# Stepwise mutation of a minibinder against Spiroplasma RbfA

The target was 30S ribosome-binding factor RbfA from an unclassified Spiroplasma, possibly a single domain of it. The site comprised its C-terminal helix and tail, together with nearby strands.

Target sequence: MVNVKFQRLQTTIQRLLTNILQKEIKDENEVLQKLIITEVKLNNDRTIAKVYYDSLVFQEQKPIIELAIKQNLWLIRKKLGQQLTIYKVPQLIFVYDQSLSESRKIEDILNKIKKDSSNF

Starting minibinder, 94 residues: SEEAEDLRIMARTLAMILEKLAARFGVEELAEFAAFLYRVFPPGGNPTKGQKQQLIRVSAKVVKLFSEEELIRILGPELRESVREFIRLTRKYQ

This is the structural model for those sequences.
């Protein structure tokens, strides 16, 4: 049985983290501002949040993104805690999920195939 | 669930289409994506929300770019009903 409060908390964390990364943290080269959070998954006791992310701008540049996250993780979690007022602040584990960037790459390939060939 | 079965059917047909295109045009990325679809959408699979959206987006692109007749020529006439079902399911979820 899916807990509605559990799903709402995950959606709330996703929304808050998106705003924090885009507007509340200044990092070199704006790496964090270009992250797209695709899903937040809490474990059963809500102590850990897996934060799935992609980047269209820094596609396949995982070390650059990981460094920016590592350098700012304390601040990201602090700002999240300030905004979750009535909840315990989970540990954040950022998980790279290139589903969005990969789908765009496949779509571009399909466009090129159709554009360059009409004999189907 | 109905969604899970629908997505599994979509993924199988999409993977077959991409395998044929990969072979015809020598594009390894399409074959790699087809292999990914087989791994993520088996019976009992648990794809992430992003992976479901990825399937739907690529499926919608295929339906936009290729007519039913073109898809039947790609897969062969014995898979005509699979093509029709793929198009129907893609439109259901896009």
């Amino acid at each position: 049985m899916v807990n509605v409060k559990f799903q709402r908390l995950q959606t709330t964390i996703q929304r808050l983290l998106t705003n924090i990364l885009q507007k509340e943290i200044k990092d070199e080269n704006e790496v964090l501002q270009k992250l797209i959070i695709t899903e937040v998954k809490l474990n059963n006791d809500r102590t850990i949040a897996k934060v799935y992310y992609d980047s269209l701008v820094f596609q396949e540049q995982k070390p650059i993104i990981e460094l920016a996250i590592k350098q700012n993780l304390w601040l990201i979690r602090k700002k999240l805690g300030q905004q979750l007022t009535i909840y315990k602040v989970p540990q954040l584990i950022f998980v790279y999920d290139q589903s969005l960037s990969e789908s765009r790459k496949i779509e571009d390939i399909l466009n090129k195939i159709k554009k360059d060939s009409s004999n189907f | 669930s109905e969604e899970a079965e629908d997505l599994r059917i979509m993924a199988r047909t999409l993977a077959m289409i991409l395998e044929k295109l990969a072979a015809r045009f020598g594009v390894e990325e399409l074959a790699e994506f087809a292999a990914f679809l087989y791994r993520v959408f088996p019976p009992g699979g648990n794809p992430t929300k992003g992976q479901k959206q990825q399937l739907i987006r690529v499926s919608a692109k295929v339906v936009k770019l290729f007519s039913e007749e073109e898809l039947i020529r790609i897969l062969g006439p014995e898979l005509r009903e699979s093509v029709r079902e793929f198009i129907r399911l893609t439109r259901k979820y896009q």

All structures and outcomes were computed, so statements about binding describe predicted interface quality, untested by experiment.

Each step mutated the template, meaning the best design so far, which was replaced only where stated. Mutated residues belong to the binder. Residues numbered 97 or above belong to the target, and its lower-numbered residues are identified as such.

## Step 1: Threonine 48 to leucine

Leucine at 48 left computed binding about the same. This loop position exchanged marginal contact with target Glu39 and Asp97 for packing against target Tyr52, without evident benefit.

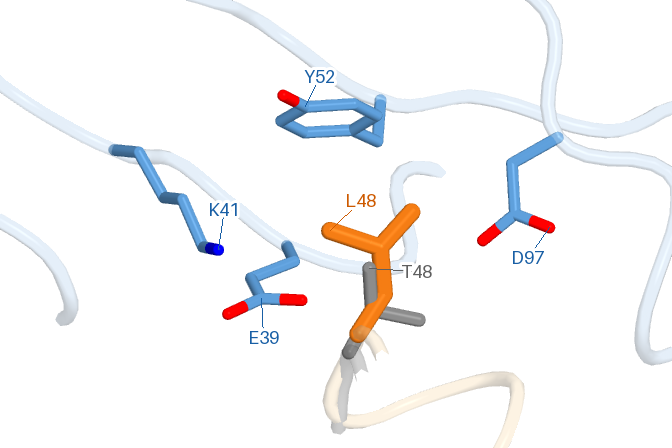
Threonine 48 (gray) to leucine (orange), with target Glu39, Tyr52 and Asp97 (blue). Here and below, any dashes link polar atoms that lie close in one sampled model; the text goes by what most predictions agree on, which may be fewer bonds.

## Step 2: Threonine 48 to histidine and lysine 49 to proline

With histidine and proline, the modelled interface was comparable. His48 only grazed Asp97. Pro49, which has no amide hydrogen, rested against target Glu39 without the former backbone hydrogen bond.

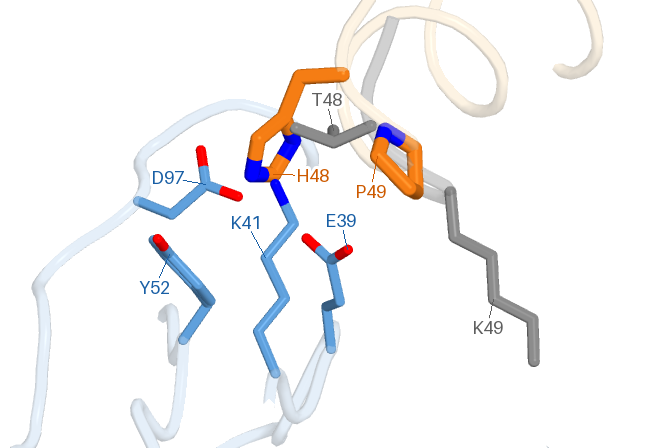
Threonine 48 to histidine and lysine 49 to proline, near target Glu39 and Asp97.

## Step 3: Lysine 61 to glutamate

This charge reversal in helix 3 hardly altered computed binding. Glu61 kept the hydrogen bond to Asn111, but lost Leu110 and lay near the like-charged Glu107. New contact between Leu65 and Asn111 may have compensated.

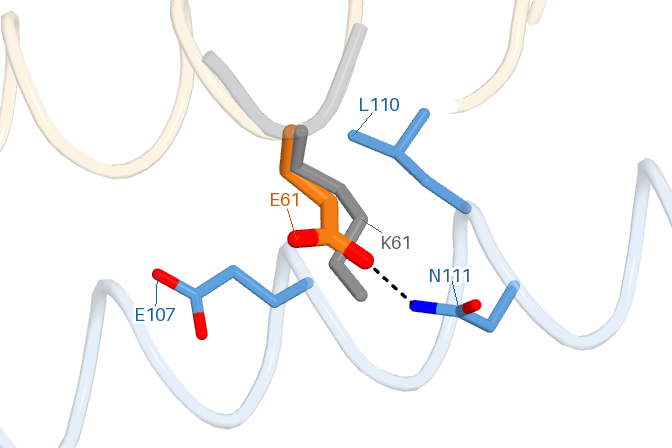
Lysine 61 to glutamate, with target Glu107, Leu110 and Asn111.

## Step 4: Lysine 49 to glutamate

The Glu49 variant was about as likely to bind, by the model. Packing against target Glu39 replaced the backbone hydrogen bond, again suggesting that the bond was dispensable.

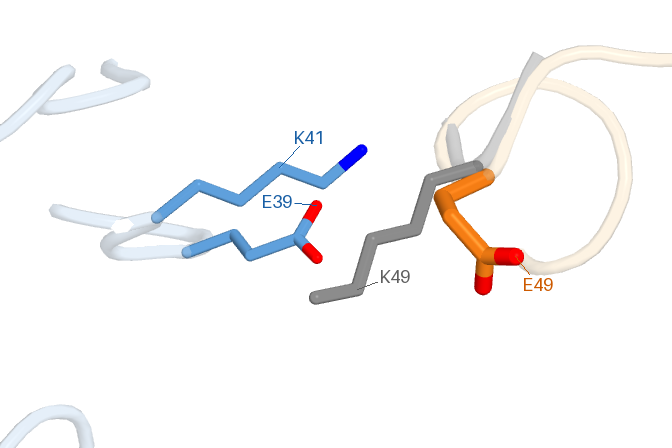
Lysine 49 to glutamate near target Glu39 and Lys41, with the old binder superposed on the new pose.

## Step 5: Arginine 57 to lysine and leucine 65 to proline

With lysine and proline, the modelled interface deteriorated. Lys57 reproduced neither arginine's hydrogen bond to Ser103 nor its salt bridge with Glu107. Pro65 lost Leu110 and the backbone bond to Lys114, while Lys61 lost Leu110 and Asn111. Proline may have disturbed helix 3, but neither mutation was tested alone.

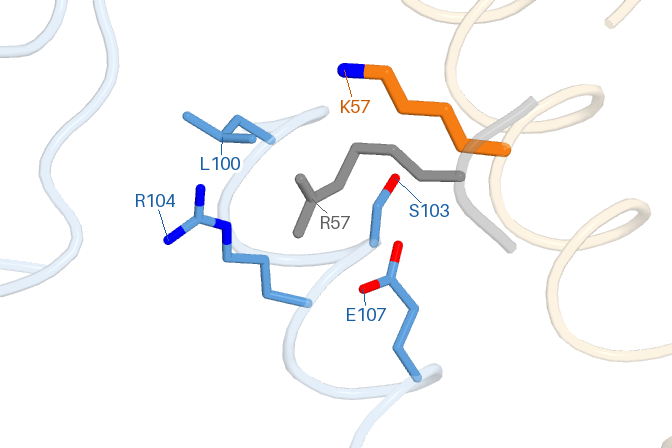
Arginine 57 to lysine, with target Ser103 and Glu107.

## Step 6: Glutamate 29 to phenylalanine and glutamate 70 to isoleucine

These hydrophobic replacements left computed binding level. Phe29 reached beyond Ile109 to Glu102, Lys105 and Ile106, whereas Leu30 lost Ile106 and Leu110. Ile70 kept Phe120 but gave up the Lys114 salt bridge. Gains and losses perhaps cancelled.

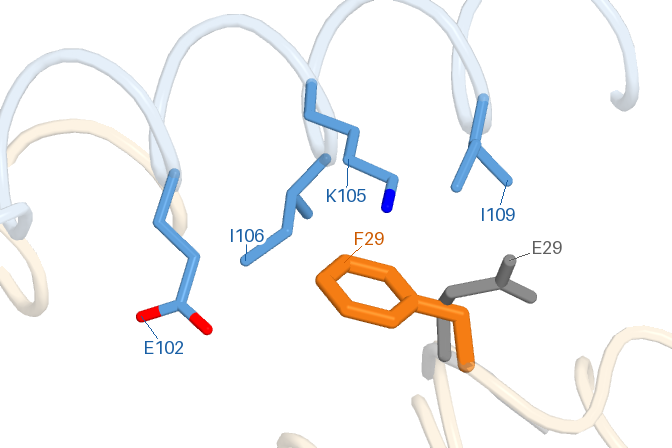
Glutamate 29 to phenylalanine, with target Glu102, Lys105, Ile106 and Ile109.

## Step 7: Phenylalanine 66 to tryptophan

Tryptophan in this loop made little difference to computed binding. The larger ring stayed against Lys114 and traded Phe120 for Leu110 and Ile113, one hydrophobic surface for another.

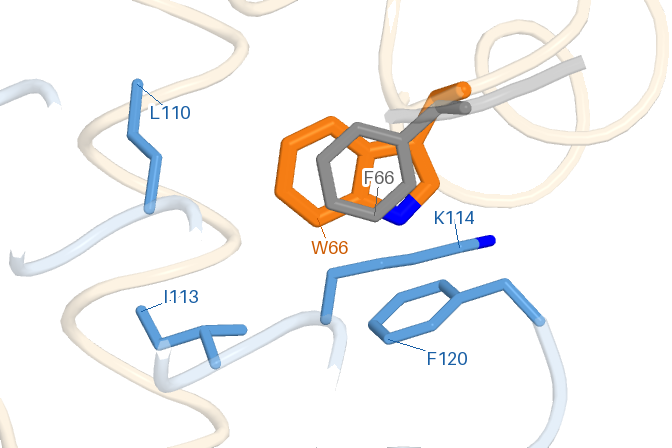
Phenylalanine 66 to tryptophan, with target Leu110, Ile113, Lys114 and Phe120.

## Step 8: Arginine 24 to glycine

With glycine at 24, computed binding held steady. Arginine's hydrogen bond to the Asn119 backbone and its contact with Phe120 both disappeared, implying that this helix 1 side chain contributed little.

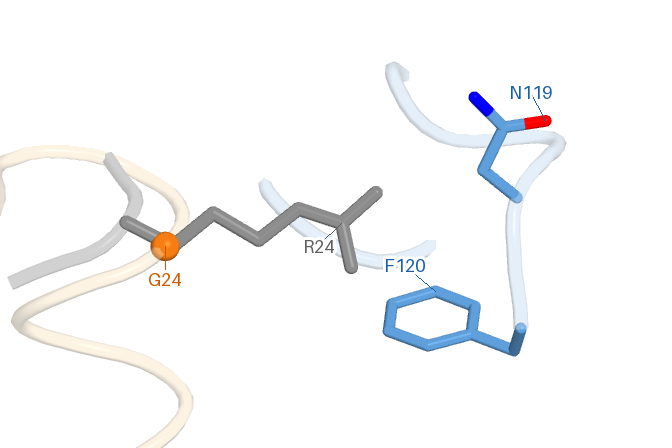
Arginine 24 to glycine, with target Asn119 and Phe120.

## Step 9: Phenylalanine 36 to lysine

Lysine at 36 made the design more likely to bind, by the model, and entered the template. Phenylalanine had made no lasting target contact, whereas lysine reached from helix 2 to form a salt bridge with Glu102. Charge pairing plausibly helped in this background. Meanwhile, Gln54's hydrogen bond moved to the Ser99 backbone, and Arg57 lost its bond to Ser103.

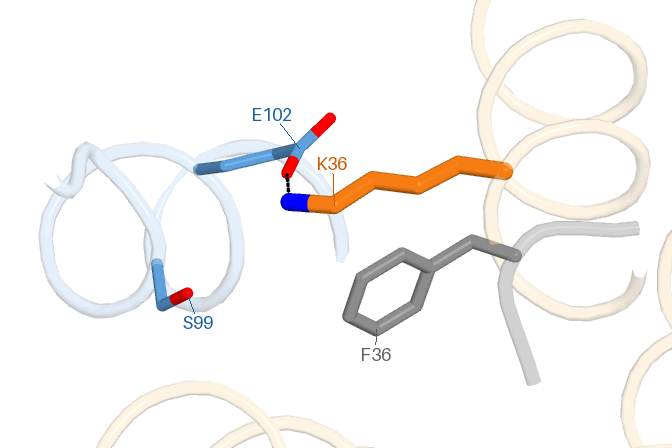
Phenylalanine 36 to lysine, with target Ser99 and Glu102.

## Step 10: Arginine 24 to glutamine and glutamate 29 to alanine

These shorter side chains gave computed binding similar to the new template's. Gln24 lost the Asn119 bond and only brushed Phe120, while Ala29 scarcely reached Ile106 and Ile109. Both original side chains appeared expendable.

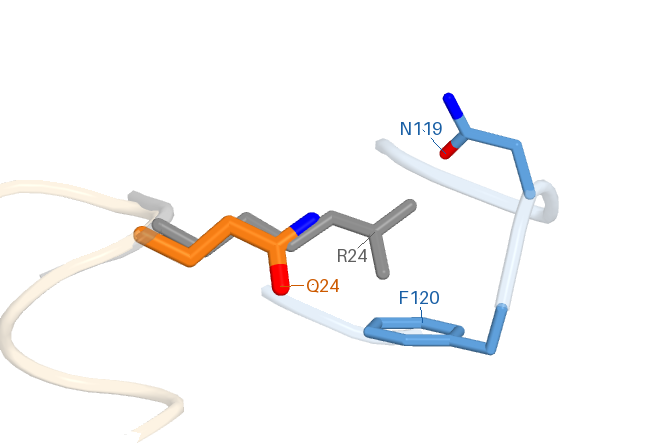
Arginine 24 to glutamine, with target Asn119 and Phe120.

## Step 11: Valine 27 to leucine and glutamine 51 to tyrosine

With leucine and tyrosine, the modelled interface was no better or worse. Position 27 switched from Ile109 to Ile113, and Tyr51 and the Gly50 backbone engaged Ser99. In return, Leu30 lost Leu110 and Thr48 lost a hydrogen bond to Asp97.

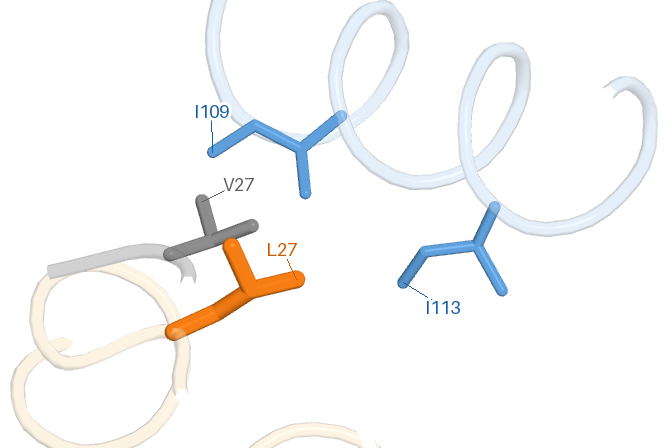
Valine 27 to leucine, with target Ile109 and Ile113.

## Step 12: Phenylalanine 33 to tyrosine and arginine 57 to proline

Tyrosine and proline left computed binding essentially unchanged. Tyr33 preserved the ring's contacts with Glu102 and Ile106, while Pro57 forfeited the Glu107 salt bridge. Nearby hydrogen bonds rearranged, with Lys49 reaching target Thr38 and Gly50 reaching Ser99, possibly offsetting that loss.

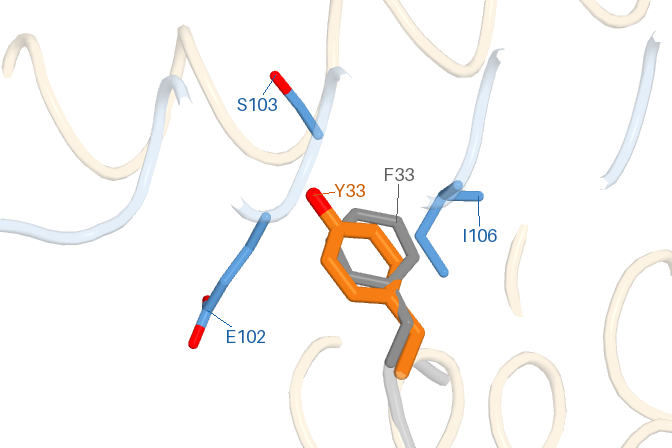
Phenylalanine 33 to tyrosine, with target Glu102 and Ile106.

## Step 13: Lysine 61 to glutamine

The Gln61 variant was about as likely to bind, by the model. Like glutamate earlier, it lost Leu110 but retained Glu107 contact and the Asn111 hydrogen bond, suggesting that charge mattered little here.

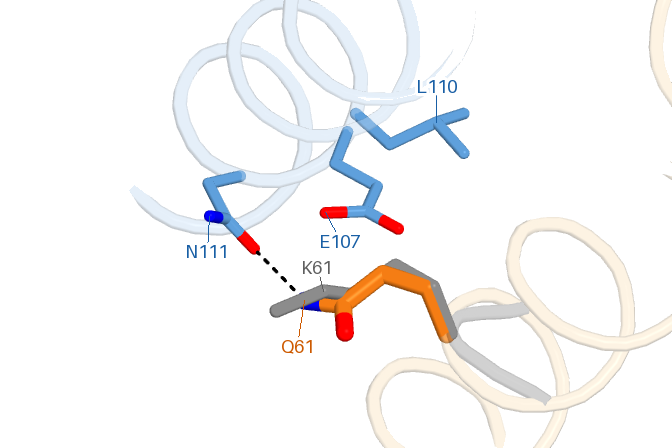
Lysine 61 to glutamine, with target Glu107, Leu110 and Asn111.

## Step 14: Glutamine 54 to methionine and lysine 61 to glutamate

With methionine and glutamate, the modelled interface improved, and both were carried forward. Met54 lay against Ser99 and Ser103 without glutamine's hydrogen bonds to Ser99 and Glu102. Glu61 behaved as in step 3, while Arg57 gained Leu100 and recovered its Ser103 bond.

A flexible nonpolar residue may have seated helix 3 better. However, methionine was never tested alone, and Glu61 had been neutral on a different template, so the gain belonged to the pair.

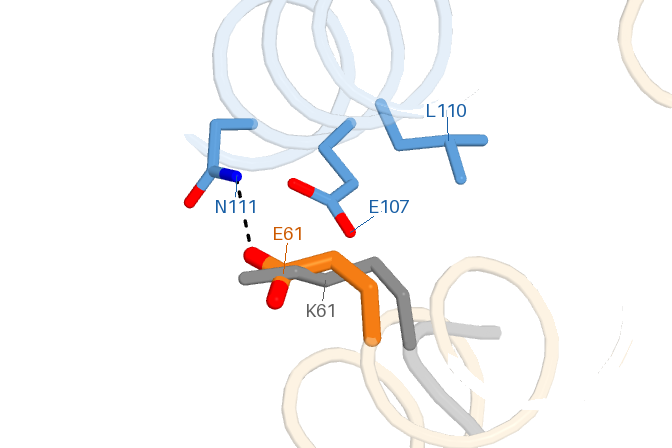
Lysine 61 to glutamate, with target Glu107, Leu110 and Asn111.

## Step 15: Threonine 48 to leucine and lysine 49 to glutamate

With leucine and glutamate combined, computed binding went up, and both joined the template. Leu48 kept contact with target Tyr52 but lost the Asp97 hydrogen bond. Glu49 kept its packing and backbone bond with target Glu39 despite their like charges. These contacts did not explain the gain, and each mutation alone had been neutral in the starting design.

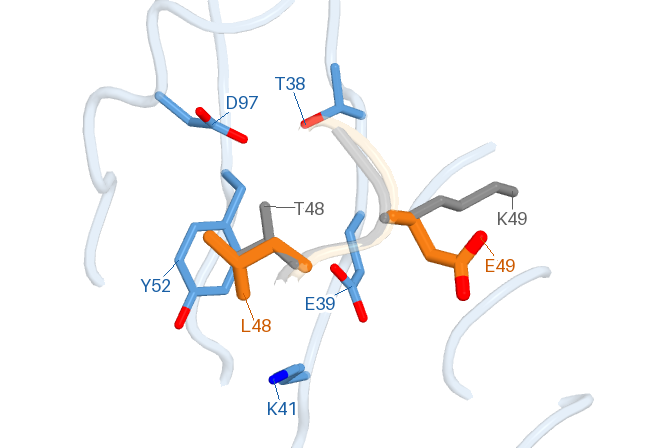
Threonine 48 to leucine and lysine 49 to glutamate, with target Glu39, Tyr52 and Asp97.

## Step 16: Arginine 8 to glutamate and lysine 36 to serine

Replacing these basic residues barely affected computed binding. Position 8 had no persistent target contact in either form. Ser36 lost the Glu102 salt bridge, while Leu21 gained Phe120. The bridge therefore seemed inessential in this background.

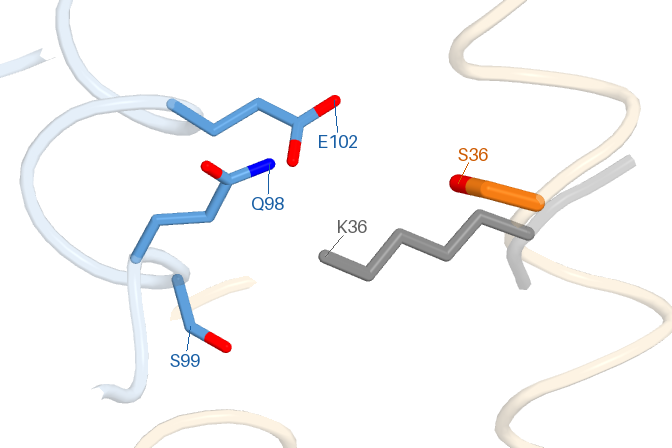
Lysine 36 to serine, with target Gln98, Ser99 and Glu102.

## Step 17: Phenylalanine 33 to valine and arginine 57 to tyrosine

Valine and tyrosine made the design far less likely to bind, by the model. Val33 still touched Glu102 and Ile106, and Tyr57 exchanged the salt bridge and Ser103 bond for hydrogen bonds to Arg104 and Glu107. Both Leu18 and Leu30 lost Leu110, suggesting looser hydrophobic packing, for which either mutation could have been responsible.

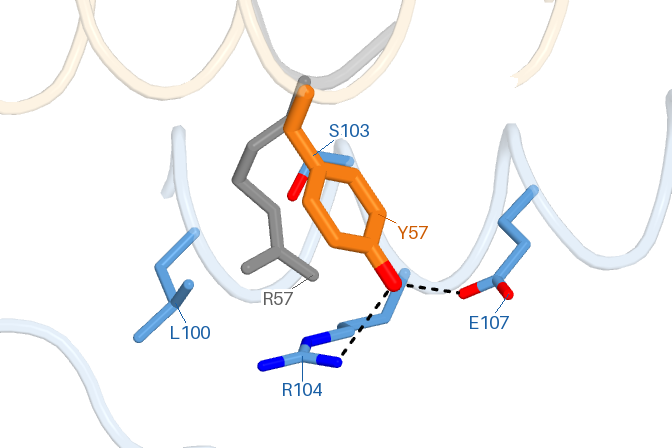
Arginine 57 to tyrosine, with target Ser103, Arg104 and Glu107.

## Step 18: Glutamate 29 to tryptophan and glutamine 51 to alanine

With tryptophan and alanine, the modelled interface deteriorated sharply. Trp29 extended from Ile109 to Lys105 and Ile106, and the binder shifted, taking position 51 from near Asp97 and Ser99 toward target Ile36 and Leu56. Leu18 and Leu30 lost Leu110, and Leu30 also lost Ile109. New contacts, including a salt bridge from Lys36 to Asp97, apparently could not compensate.

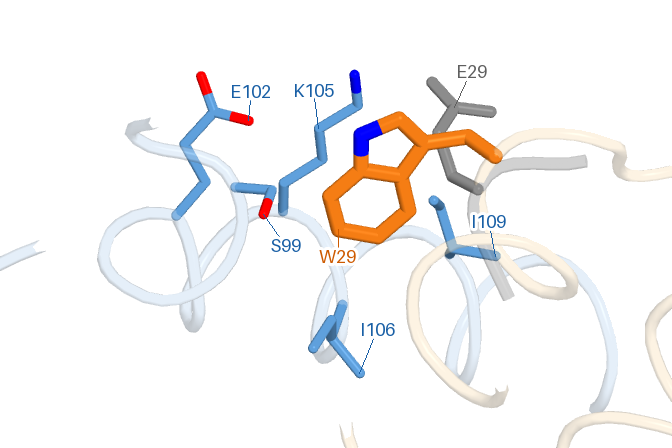
Glutamate 29 to tryptophan near target Lys105, Ile106 and Ile109, with the old binder superposed on the new pose.

## Step 19: Arginine 57 to asparagine and valine 58 to leucine

With asparagine and leucine, computed binding went down steeply. Asn57 lost the Ser103 bond and Glu107 salt bridge, while Leu58 kept Ile106 but exchanged Ser103 for Glu107. Because losing arginine had been tolerated in step 12, extra bulk at 58 may have contributed, although the templates differed.

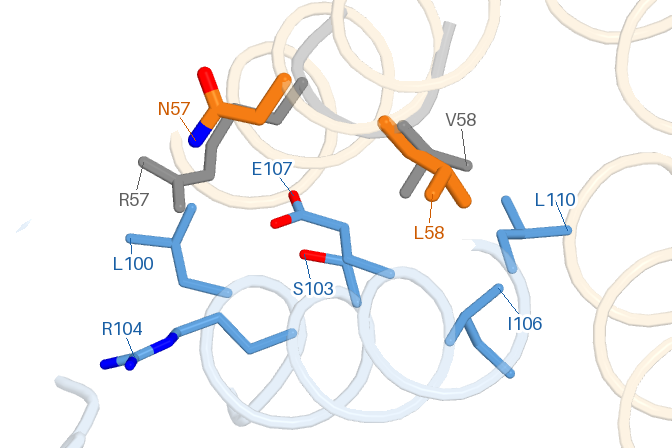
Valine 58 to leucine and arginine 57 to asparagine, with target Ser103, Ile106 and Glu107.

## The final design and what the target wants

The best design came from step 15 and carried Lys36, Leu48, Glu49, Met54 and Glu61. By the model, it was far more likely to bind than the starting design, and its interface was predicted with confidence.

Final sequence: SEEAEDLRIMARTLAMILEKLAARFGVEELAEFAAKLYRVFPPGGNPLEGQKQMLIRVSAEVVKLFSEEELIRILGPELRESVREFIRLTRKYQ

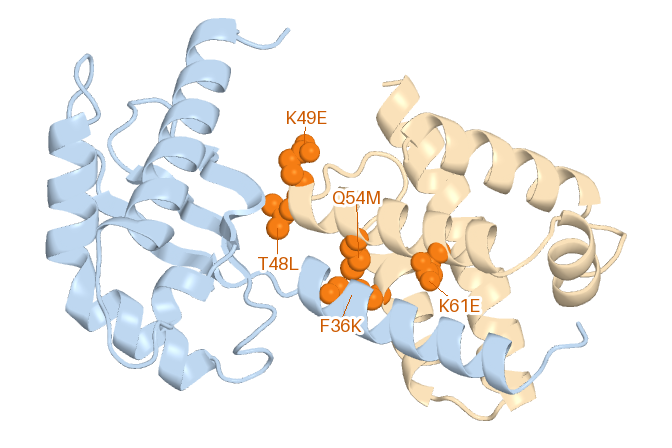
The final complex, with the target pale blue, the binder pale orange and mutated side chains as orange spheres.

The predictions favored hydrophobic coverage of the target's terminal helix. Binder Leu18, Val27, Leu30, Phe33, Val58 and Leu65 covered the stripe formed by Ile106, Ile109 and Leu110, while Phe25, Phe66 and Ile74 gathered around Phe120. Alongside, Arg57 paired with Glu107, and each long polar residue tried at 61 could bond to Asn111.

Computed gains came from lysine at 36 facing Glu102, although it later appeared replaceable, and from nonpolar and acidic residues introduced in pairs: Met54 with Glu61, and Leu48 with Glu49. Position 24 was permissive, and other aromatic rings were tolerated at 33 and 66.

The predictions disfavored replacing Arg57 together with proline at 65, valine at 33 or leucine at 58, and likewise tryptophan at 29 with alanine at 51. These cautions apply to the pairs, since none of those mutations was isolated.